# Mutating a minibinder against a PIN domain protein

The target is a PIN domain-containing protein from Cyclobacteriaceae.

Target sequence: MRYLLDTHVVLWIAFDDTQISQKARDILLTDDTEIYLSAISIWEICIKYRLGKLDLKNHTPETLVDGFKRNFECRFLDLEFDDAVSFFNLNADHHKDPFDRMLVWQALQHRLCIISNDEKIHAYKDTGLKLIW

Starting minibinder: FRFIEEIVKVLAKKYSEEDVEEVERILRAKFTELRLLGMELEDVLEEVERELRKIGSLSEENVESIMKLVRRFGFIEASQ

The predicted pose of the binder on its target:
């Protein structure tokens, strides 16, 4: 099964795993799963860090990403040109966060199940988006 | 080390008790070294993988499967 982390889950893996649901933790404990970390999440983290809205403790975004690349078992998902273009087809009128909207679109196009507790992401359930928390 | 107990519980479903005990011993020793000696996580993970490969009853695929869990949860543990 292939899973996509939302941005909060990326941060909770790094800084506060008590926020991760038991279902999400059980997925991480299953060795035949593929876990994806999107460049969109990293971009959001970088922007919020520069704005002073995100405390990465002793890390910069660069050292945080380096830690994931070196030590956390996951795959990295780039923003593909075709996904960026086709994004205009996503009906997201209820949803203003551009990072979360692109994560949803990536999940749909790449057939990934999003690990998220965000109610605005869960509202996409009718699009066929697979969700778990 | 809560994560070691969680990994051991999962491994007990697939591997012999003898192999699971040896994996647990290696994990506890190496992550104790991480905490006490300030070692880099990457180096600890490499040492764990090297020690797991010495367990003659584990195939290379078994070691890779175990290391997926160890990397995920070793990172979580070390990052907190």
């Amino acid at each position: 099964m292939r899973y996509l982390l939302d941005t909060h889950v990326v941060l909770w893996i790094a800084f506060d795993d008590t926020q991760i649901s038991q279902k999400a933790r059980d997925i991480l404990l299953t060795d035949d799963t593929e876990i994806y970390l999107s460049a969109i999440s990293i971009w959001e983290i970088c922007i919020k860090y520069r704005l002073g809205k995100l405390d990465l403790k002793n890390h910069t975004p660069e050292t945080l990403v380096d830690g994931f690349k070196r030590n956390f078992e996951c795959r990295f998902l780039d923003l593909e040109f075709d996904d960026a273009v086709s994004f205009f087809n996503l009906n997201a009128d209820h949803h203003k966060d551009p990072f979360d909207r692109m994560l949803v679109w990536q999940a749909l196009q790449h057939r990934l199940c999003i690990i998220s507790n965000d109610e605005k992401i869960h509202a996409y359930k009718d699009t066929g988006l697979k969700l778990i928390w | 080390f809560r994560f070691i107990e969680e990994i051991v519980k999962v491994l007990a479903k697939k591997y012999s008790e003898e192999d699971v005990e040896e994996v647990e011993r290696i994990l506890r020793a190496k992550f104790t070294e991480l905490r006490l000696l300030g070692m880099e996580l990457e180096d600890v993970l490499e040492e764990v993988e090297r020690e797991l490969r010495k367990i003659g009853s584990l195939s290379e695929e078994n070691v890779e499967s175990i290391m997926k869990l160890v990397r995920r949860f070793g990172f979580i543990e070390a990052s907190q």

Every structure here is a prediction, and every binding outcome is inferred from those predictions rather than measured.

## Step 1: Leu34Gly

Problem: What does Leu34Gly do in the binder's second helix?

Solution: It underperforms the starting design in silico and is dropped. Neither residue touches the target steadily, yet binder Arg71 and Arg72 lose contacts, including Arg72's salt bridge to target Glu73. Glycine may loosen the helix and disturb the interface indirectly.

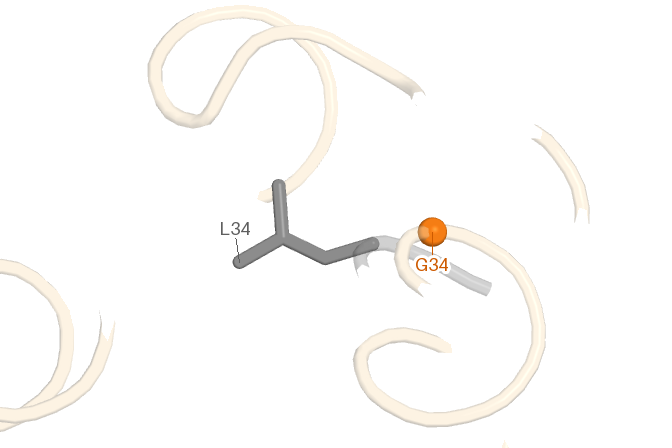
Leu34Gly has no target residue close enough to draw; close-ups show old side chains in gray, new ones in orange and target residues in blue. Here and below, any dashes link polar atoms that lie close in one sampled model; the discussion ignores those that don't recur across predictions.

## Step 2: Glu42Tyr

Problem: How does Glu42Tyr fare in the third helix?

Solution: It roughly ties the starting design in silico and is not kept. Glutamate forms a salt bridge with target Arg70 and a hydrogen bond to the Asn71 backbone. Tyrosine simply rests against Arg70, which may compensate for losing both.

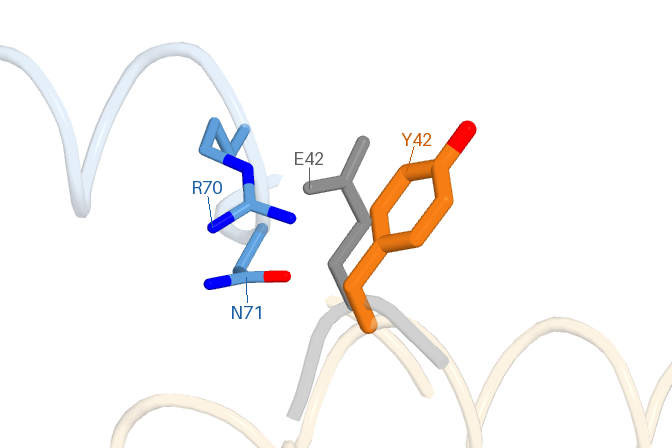
Glu42Tyr with target Arg70 and Asn71.

## Step 3: Ile76Val

Problem: Does Ile76Val, one carbon smaller, matter in the fourth helix?

Solution: The variant underperforms badly in silico. Isoleucine sits against target Ile13 and Asp17, whereas valine yields no reliable complex. The extra carbon may be needed to reach that surface.

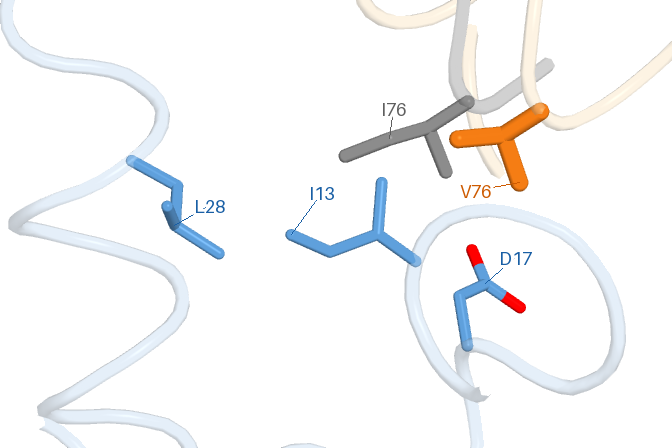
Ile76Val with target Ile13, Asp17 and Leu28.

## Step 4: Arg71Asn

Problem: What follows from Arg71Asn in the same helix?

Solution: It underperforms by a wide margin in silico. Binder Arg71 lies against target Glu73, and with asparagine the binder's placement becomes uncertain. A long, positive side chain probably suits this acidic neighbor better than a short, neutral one.

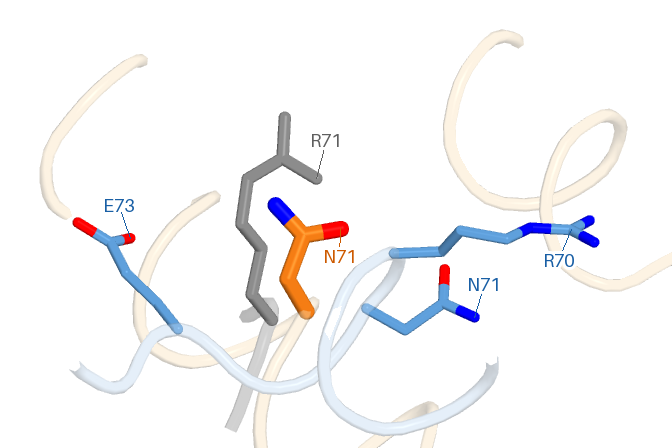
Arg71Asn with target Arg70, Asn71 and Glu73.

## Step 5: Phe75Leu

Problem: How does Phe75Leu, also in the fourth helix, compare?

Solution: In silico, it heavily underperforms the starting design. Phenylalanine nestles among target Ile13, Gly67, Phe68, Asn71 and Phe72. Leucine gives no dependable binding mode, perhaps because it cannot fill this largely hydrophobic pocket as a flat ring does.

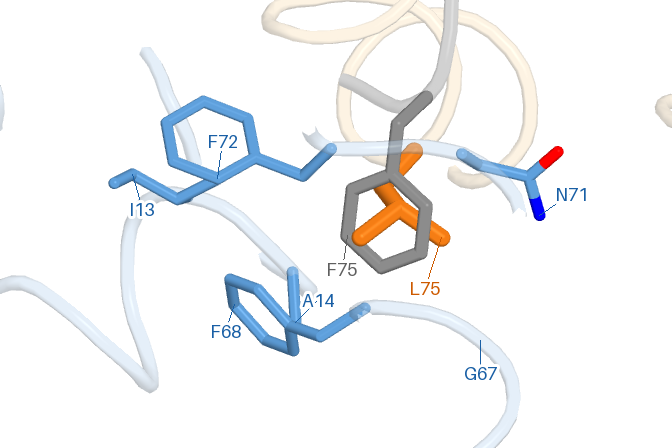
Phe75Leu with target Ile13, Gly67, Phe68, Asn71 and Phe72.

## Step 6: Phe75Tyr

Problem: What happens when Phe75Tyr adds a hydroxyl to that ring?

Solution: This mutation also underperforms severely in silico, leaving no trustworthy model of the complex. Aromatic character alone is not enough. The pocket may lack room or a hydrogen-bond partner for the hydroxyl.

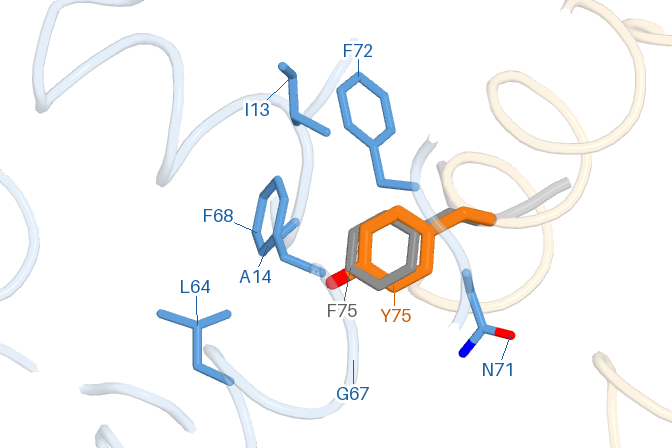
Phe75Tyr with target Ile13, Leu64, Gly67, Phe68 and Phe72.

## Step 7: Leu69Thr

Problem: What is the effect of Leu69Thr in the fourth helix?

Solution: The design underperforms sharply in silico. Leucine touches target Leu29 and Asp31. Threonine still meets Leu29 and hydrogen-bonds to its backbone, but loses Asp31, and several contacts elsewhere lapse. The new bond apparently cannot replace leucine's nonpolar bulk.

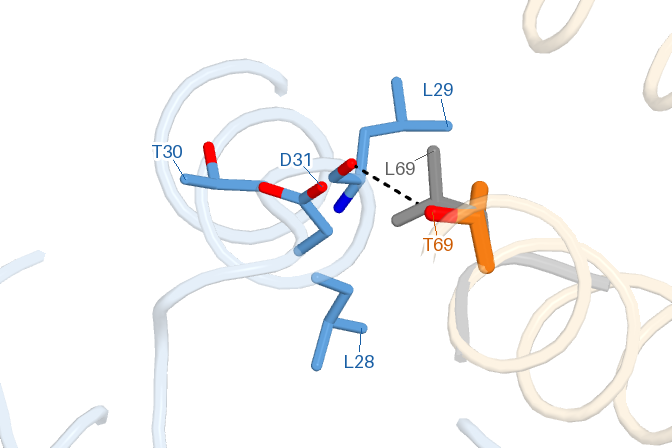
Leu69Thr with target Leu28, Leu29, Thr30 and Asp31.

## Step 8: Ser79Leu

Problem: How does Ser79Leu fare at the end of that helix?

Solution: It greatly underperforms in silico, so the starting design remains the best design so far. Serine fits against target Ala14, while leucine leaves the docking unresolved. The larger side chain may crowd this spot.

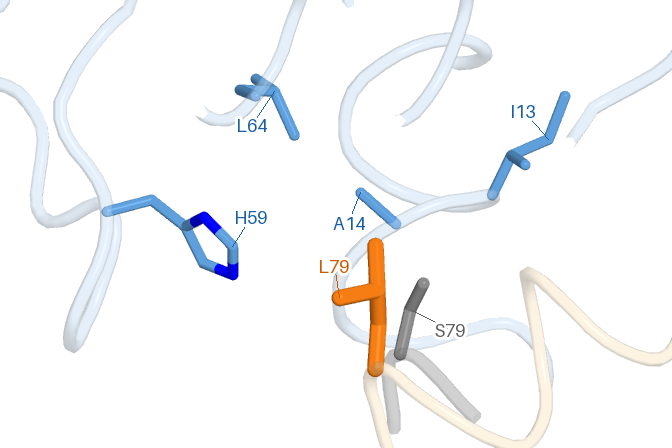
Ser79Leu with target Ile13, Ala14, His59 and Leu64.

## Step 9: Leu45Tyr

Problem: What does Leu45Tyr bring to the third helix?

Solution: It outperforms the starting design in silico and becomes the best design so far. Like leucine, tyrosine leans on target Asn71, but it adds a hydrogen bond to that residue's backbone. This plausibly outweighs the bond that binder Arg72 loses to the target Glu73 backbone.

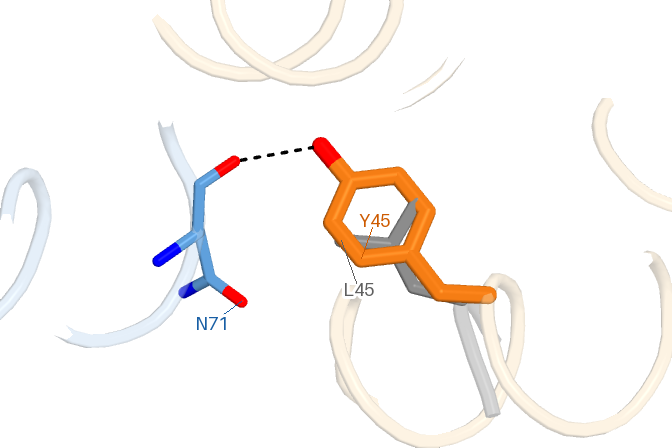
Leu45Tyr with target Asn71.

## Step 10: Ser79Pro

Problem: With Tyr45 in place, what does Ser79Pro do?

Solution: In silico, it underperforms the best design so far by a long way. Here serine touches target Ala14 and hydrogen-bonds to the Ile13 and Ala14 backbones. Proline makes no steady contact, and binder Gln80 loses its three hydrogen bonds. Proline's rigid ring probably distorts the helix end.

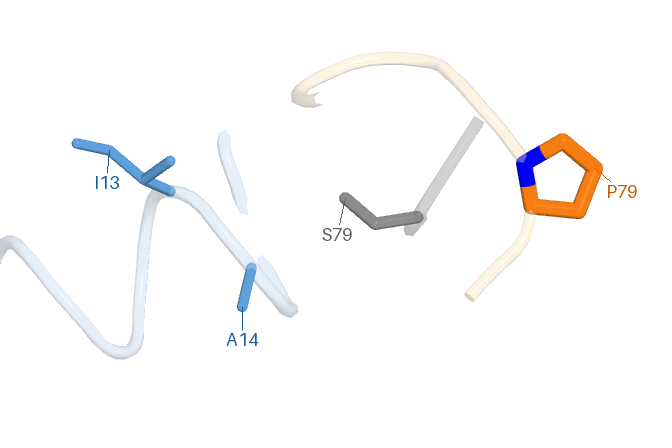
Ser79Pro with target Ile13 and Ala14.

## Step 11: Phe75Leu

Problem: How does Phe75Leu behave in the Tyr45 design?

Solution: Again it underperforms drastically in silico. The ring's contacts around target Phe68 and Phe72 give way to an uncertain complex, so Tyr45 does not appear to make up for them.

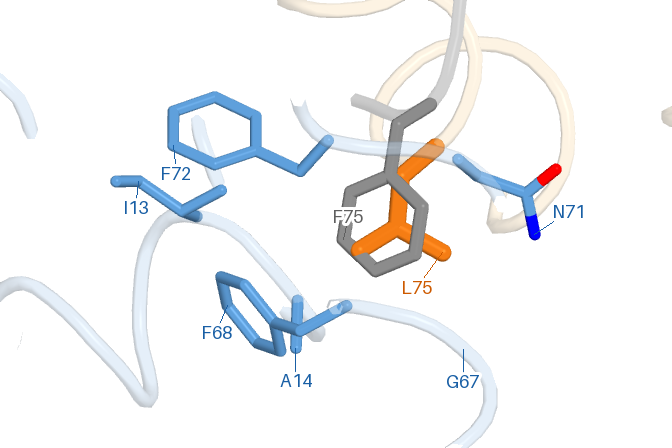
Phe75Leu with target Ile13, Gly67, Phe68, Asn71 and Phe72.

## Step 12: Phe75Thr

Problem: And what of Phe75Thr?

Solution: Threonine steeply underperforms phenylalanine in silico, with no credible docked arrangement. Small and polar, it would probably leave much of the pocket empty. Together, the replacements suggest a need for both phenylalanine's shape and its nonpolar character.

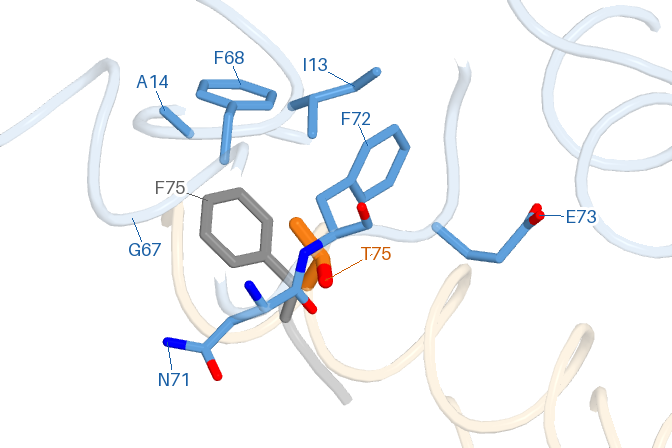
Phe75Thr, laid onto the earlier design's pose, with target Ile13, Phe68, Asn71 and Phe72.

## Step 13: Gln80Leu

Problem: What does Gln80Leu do at the binder's C-terminus?

Solution: It underperforms substantially in silico. Glutamine hydrogen-bonds to the backbones of target Ile13, Asp16 and Asp17. Leucine instead lies against target Ala14, Phe15, His59 and Leu64, with a backbone-to-backbone bond to Ala14. These new contacts seem a poor trade for glutamine's polar network.

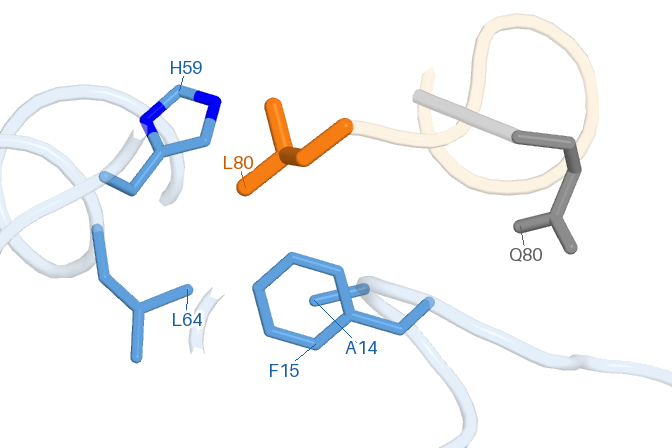
Gln80Leu, with the old binder laid onto the new pose, beside target Ala14, Phe15, His59 and Leu64.

## Step 14: Glu6Gln

Problem: What results when Glu6Gln removes a charge from the first helix?

Solution: The variant underperforms by a large margin in silico. Both residues touch target Leu29, but only glutamate forms a salt bridge with target Arg25. Since their shapes are so similar, the charge is the likely cause.

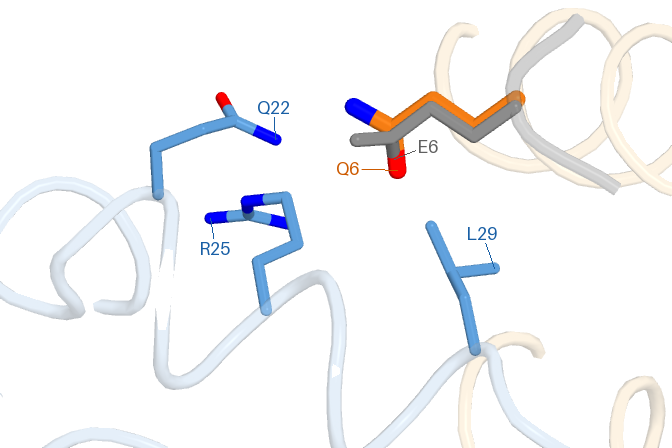
Glu6Gln with target Gln22, Arg25 and Leu29.

## Step 15: Arg72His

Problem: How does Arg72His fare in the fourth helix?

Solution: It severely underperforms in silico, and the Tyr45 design stands. Arginine hydrogen-bonds to the backbones of target Leu28, Thr30 and Thr33, touches Phe72 and forms a salt bridge with Glu73. Histidine, shorter and mostly neutral, gives no convincing complex and probably cannot span these partners.

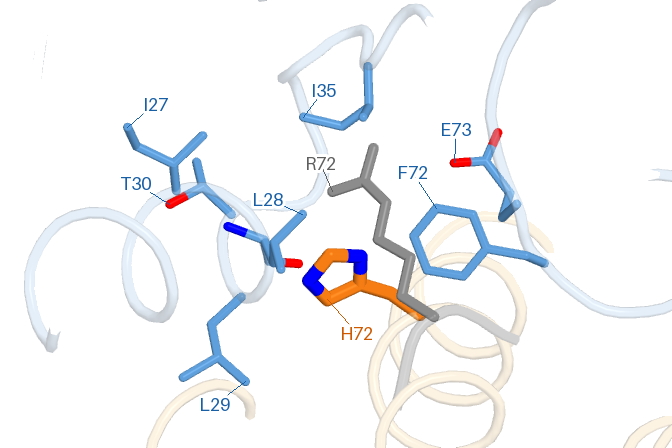
Arg72His, laid onto the earlier design's pose, with target Leu28, Thr30, Phe72 and Glu73.

## Step 16: Phe73Leu

Problem: What does Phe73Leu do one position along?

Solution: It outperforms the best design so far in silico and is carried forward with Tyr45. Both side chains meet target Leu28 and Leu29. Binder Glu6 gains close contact with target Arg25, while binder Ser79 loses two hydrogen bonds. Leucine may fit more comfortably, though the contacts do not clearly explain the gain.

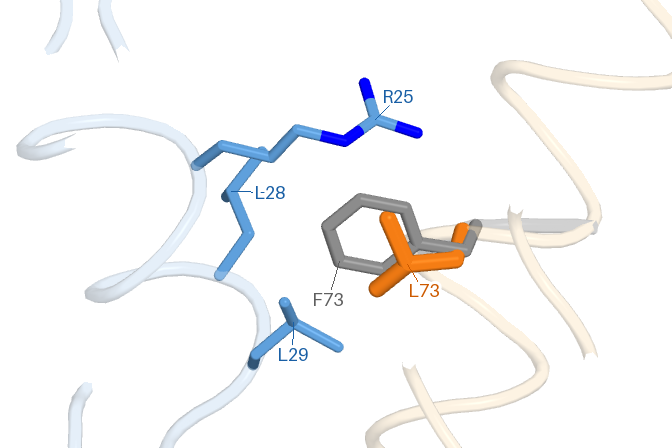
Phe73Leu with target Arg25, Leu28 and Leu29.

## Step 17: Glu6Tyr

Problem: With Tyr45 and Leu73 present, how does Glu6Tyr compare?

Solution: In silico, it underperforms dramatically. Tyrosine still touches target Arg25 and Leu29, but the salt bridge disappears and binder Leu73 loses target Leu28. Surface contact seems unable to replace the charge pair.

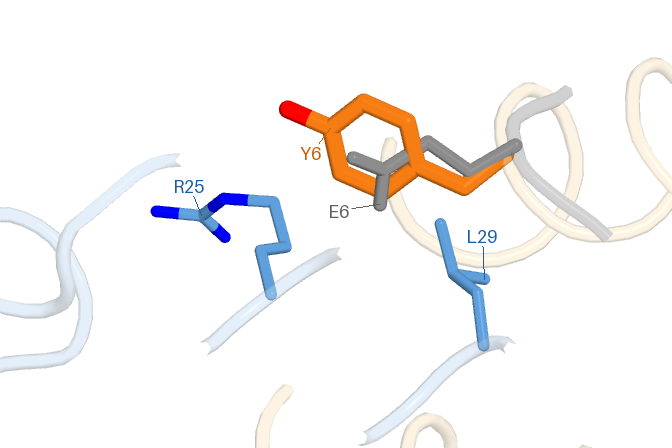
Glu6Tyr with target Arg25 and Leu29.

## Step 18: Glu6Arg

Problem: What happens when Glu6Arg reverses the charge?

Solution: It underperforms in silico and is not kept. Arginine retains contact with target Leu29 but puts a positive charge beside Arg25 in place of the salt bridge. The setback is smaller than with glutamine or tyrosine, possibly because binder Arg2 no longer sits near Arg25 and Ser79 regains its hydrogen bonds.

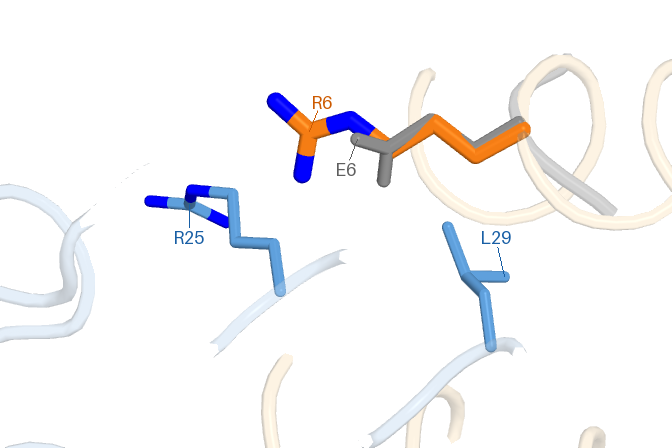
Glu6Arg with target Arg25 and Leu29.

## What this target wants

The best design overall carries Leu45Tyr and Phe73Leu. It far outperforms the starting design in silico, and its interface is predicted with confidence.

Final sequence: FRFIEEIVKVLAKKYSEEDVEEVERILRAKFTELRLLGMELEDVYEEVERELRKIGSLSEENVESIMKLVRRLGFIEASQ

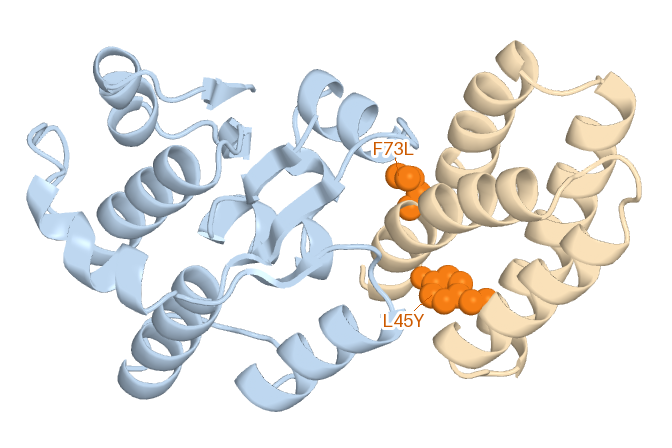
The final complex, with the target in pale blue, the binder in pale orange and the side chains that differ from the start as orange spheres.

The predictions favor a binder that does most of its work through the fourth helix. They call for Phe75 in the pocket lined by target Ile13, Phe68 and Phe72, with Ile76 beside it, and for leucines at binder positions 69 and 73 against the target's Leu28–Asp31 stretch. Binder Arg72 supplies backbone hydrogen bonds and a salt bridge to target Glu73, which binder Arg71 also touches.

Around that core, the predictions favor well-placed polar groups on the binder: negative Glu6 opposite target Arg25, Tyr45 bonding to the target Asn71 backbone, and small Ser79 followed by hydrogen-bonding Gln80. Binder position 42 accepts either glutamate or tyrosine.

They disfavor replacing binder Phe75, shortening the side chains at 69, 71, 72 or 76, and removing the negative charge at 6. Leucine or proline at 79 and leucine at 80 also fare poorly, as does glycine at 34, even though that position makes no steady contact with the target.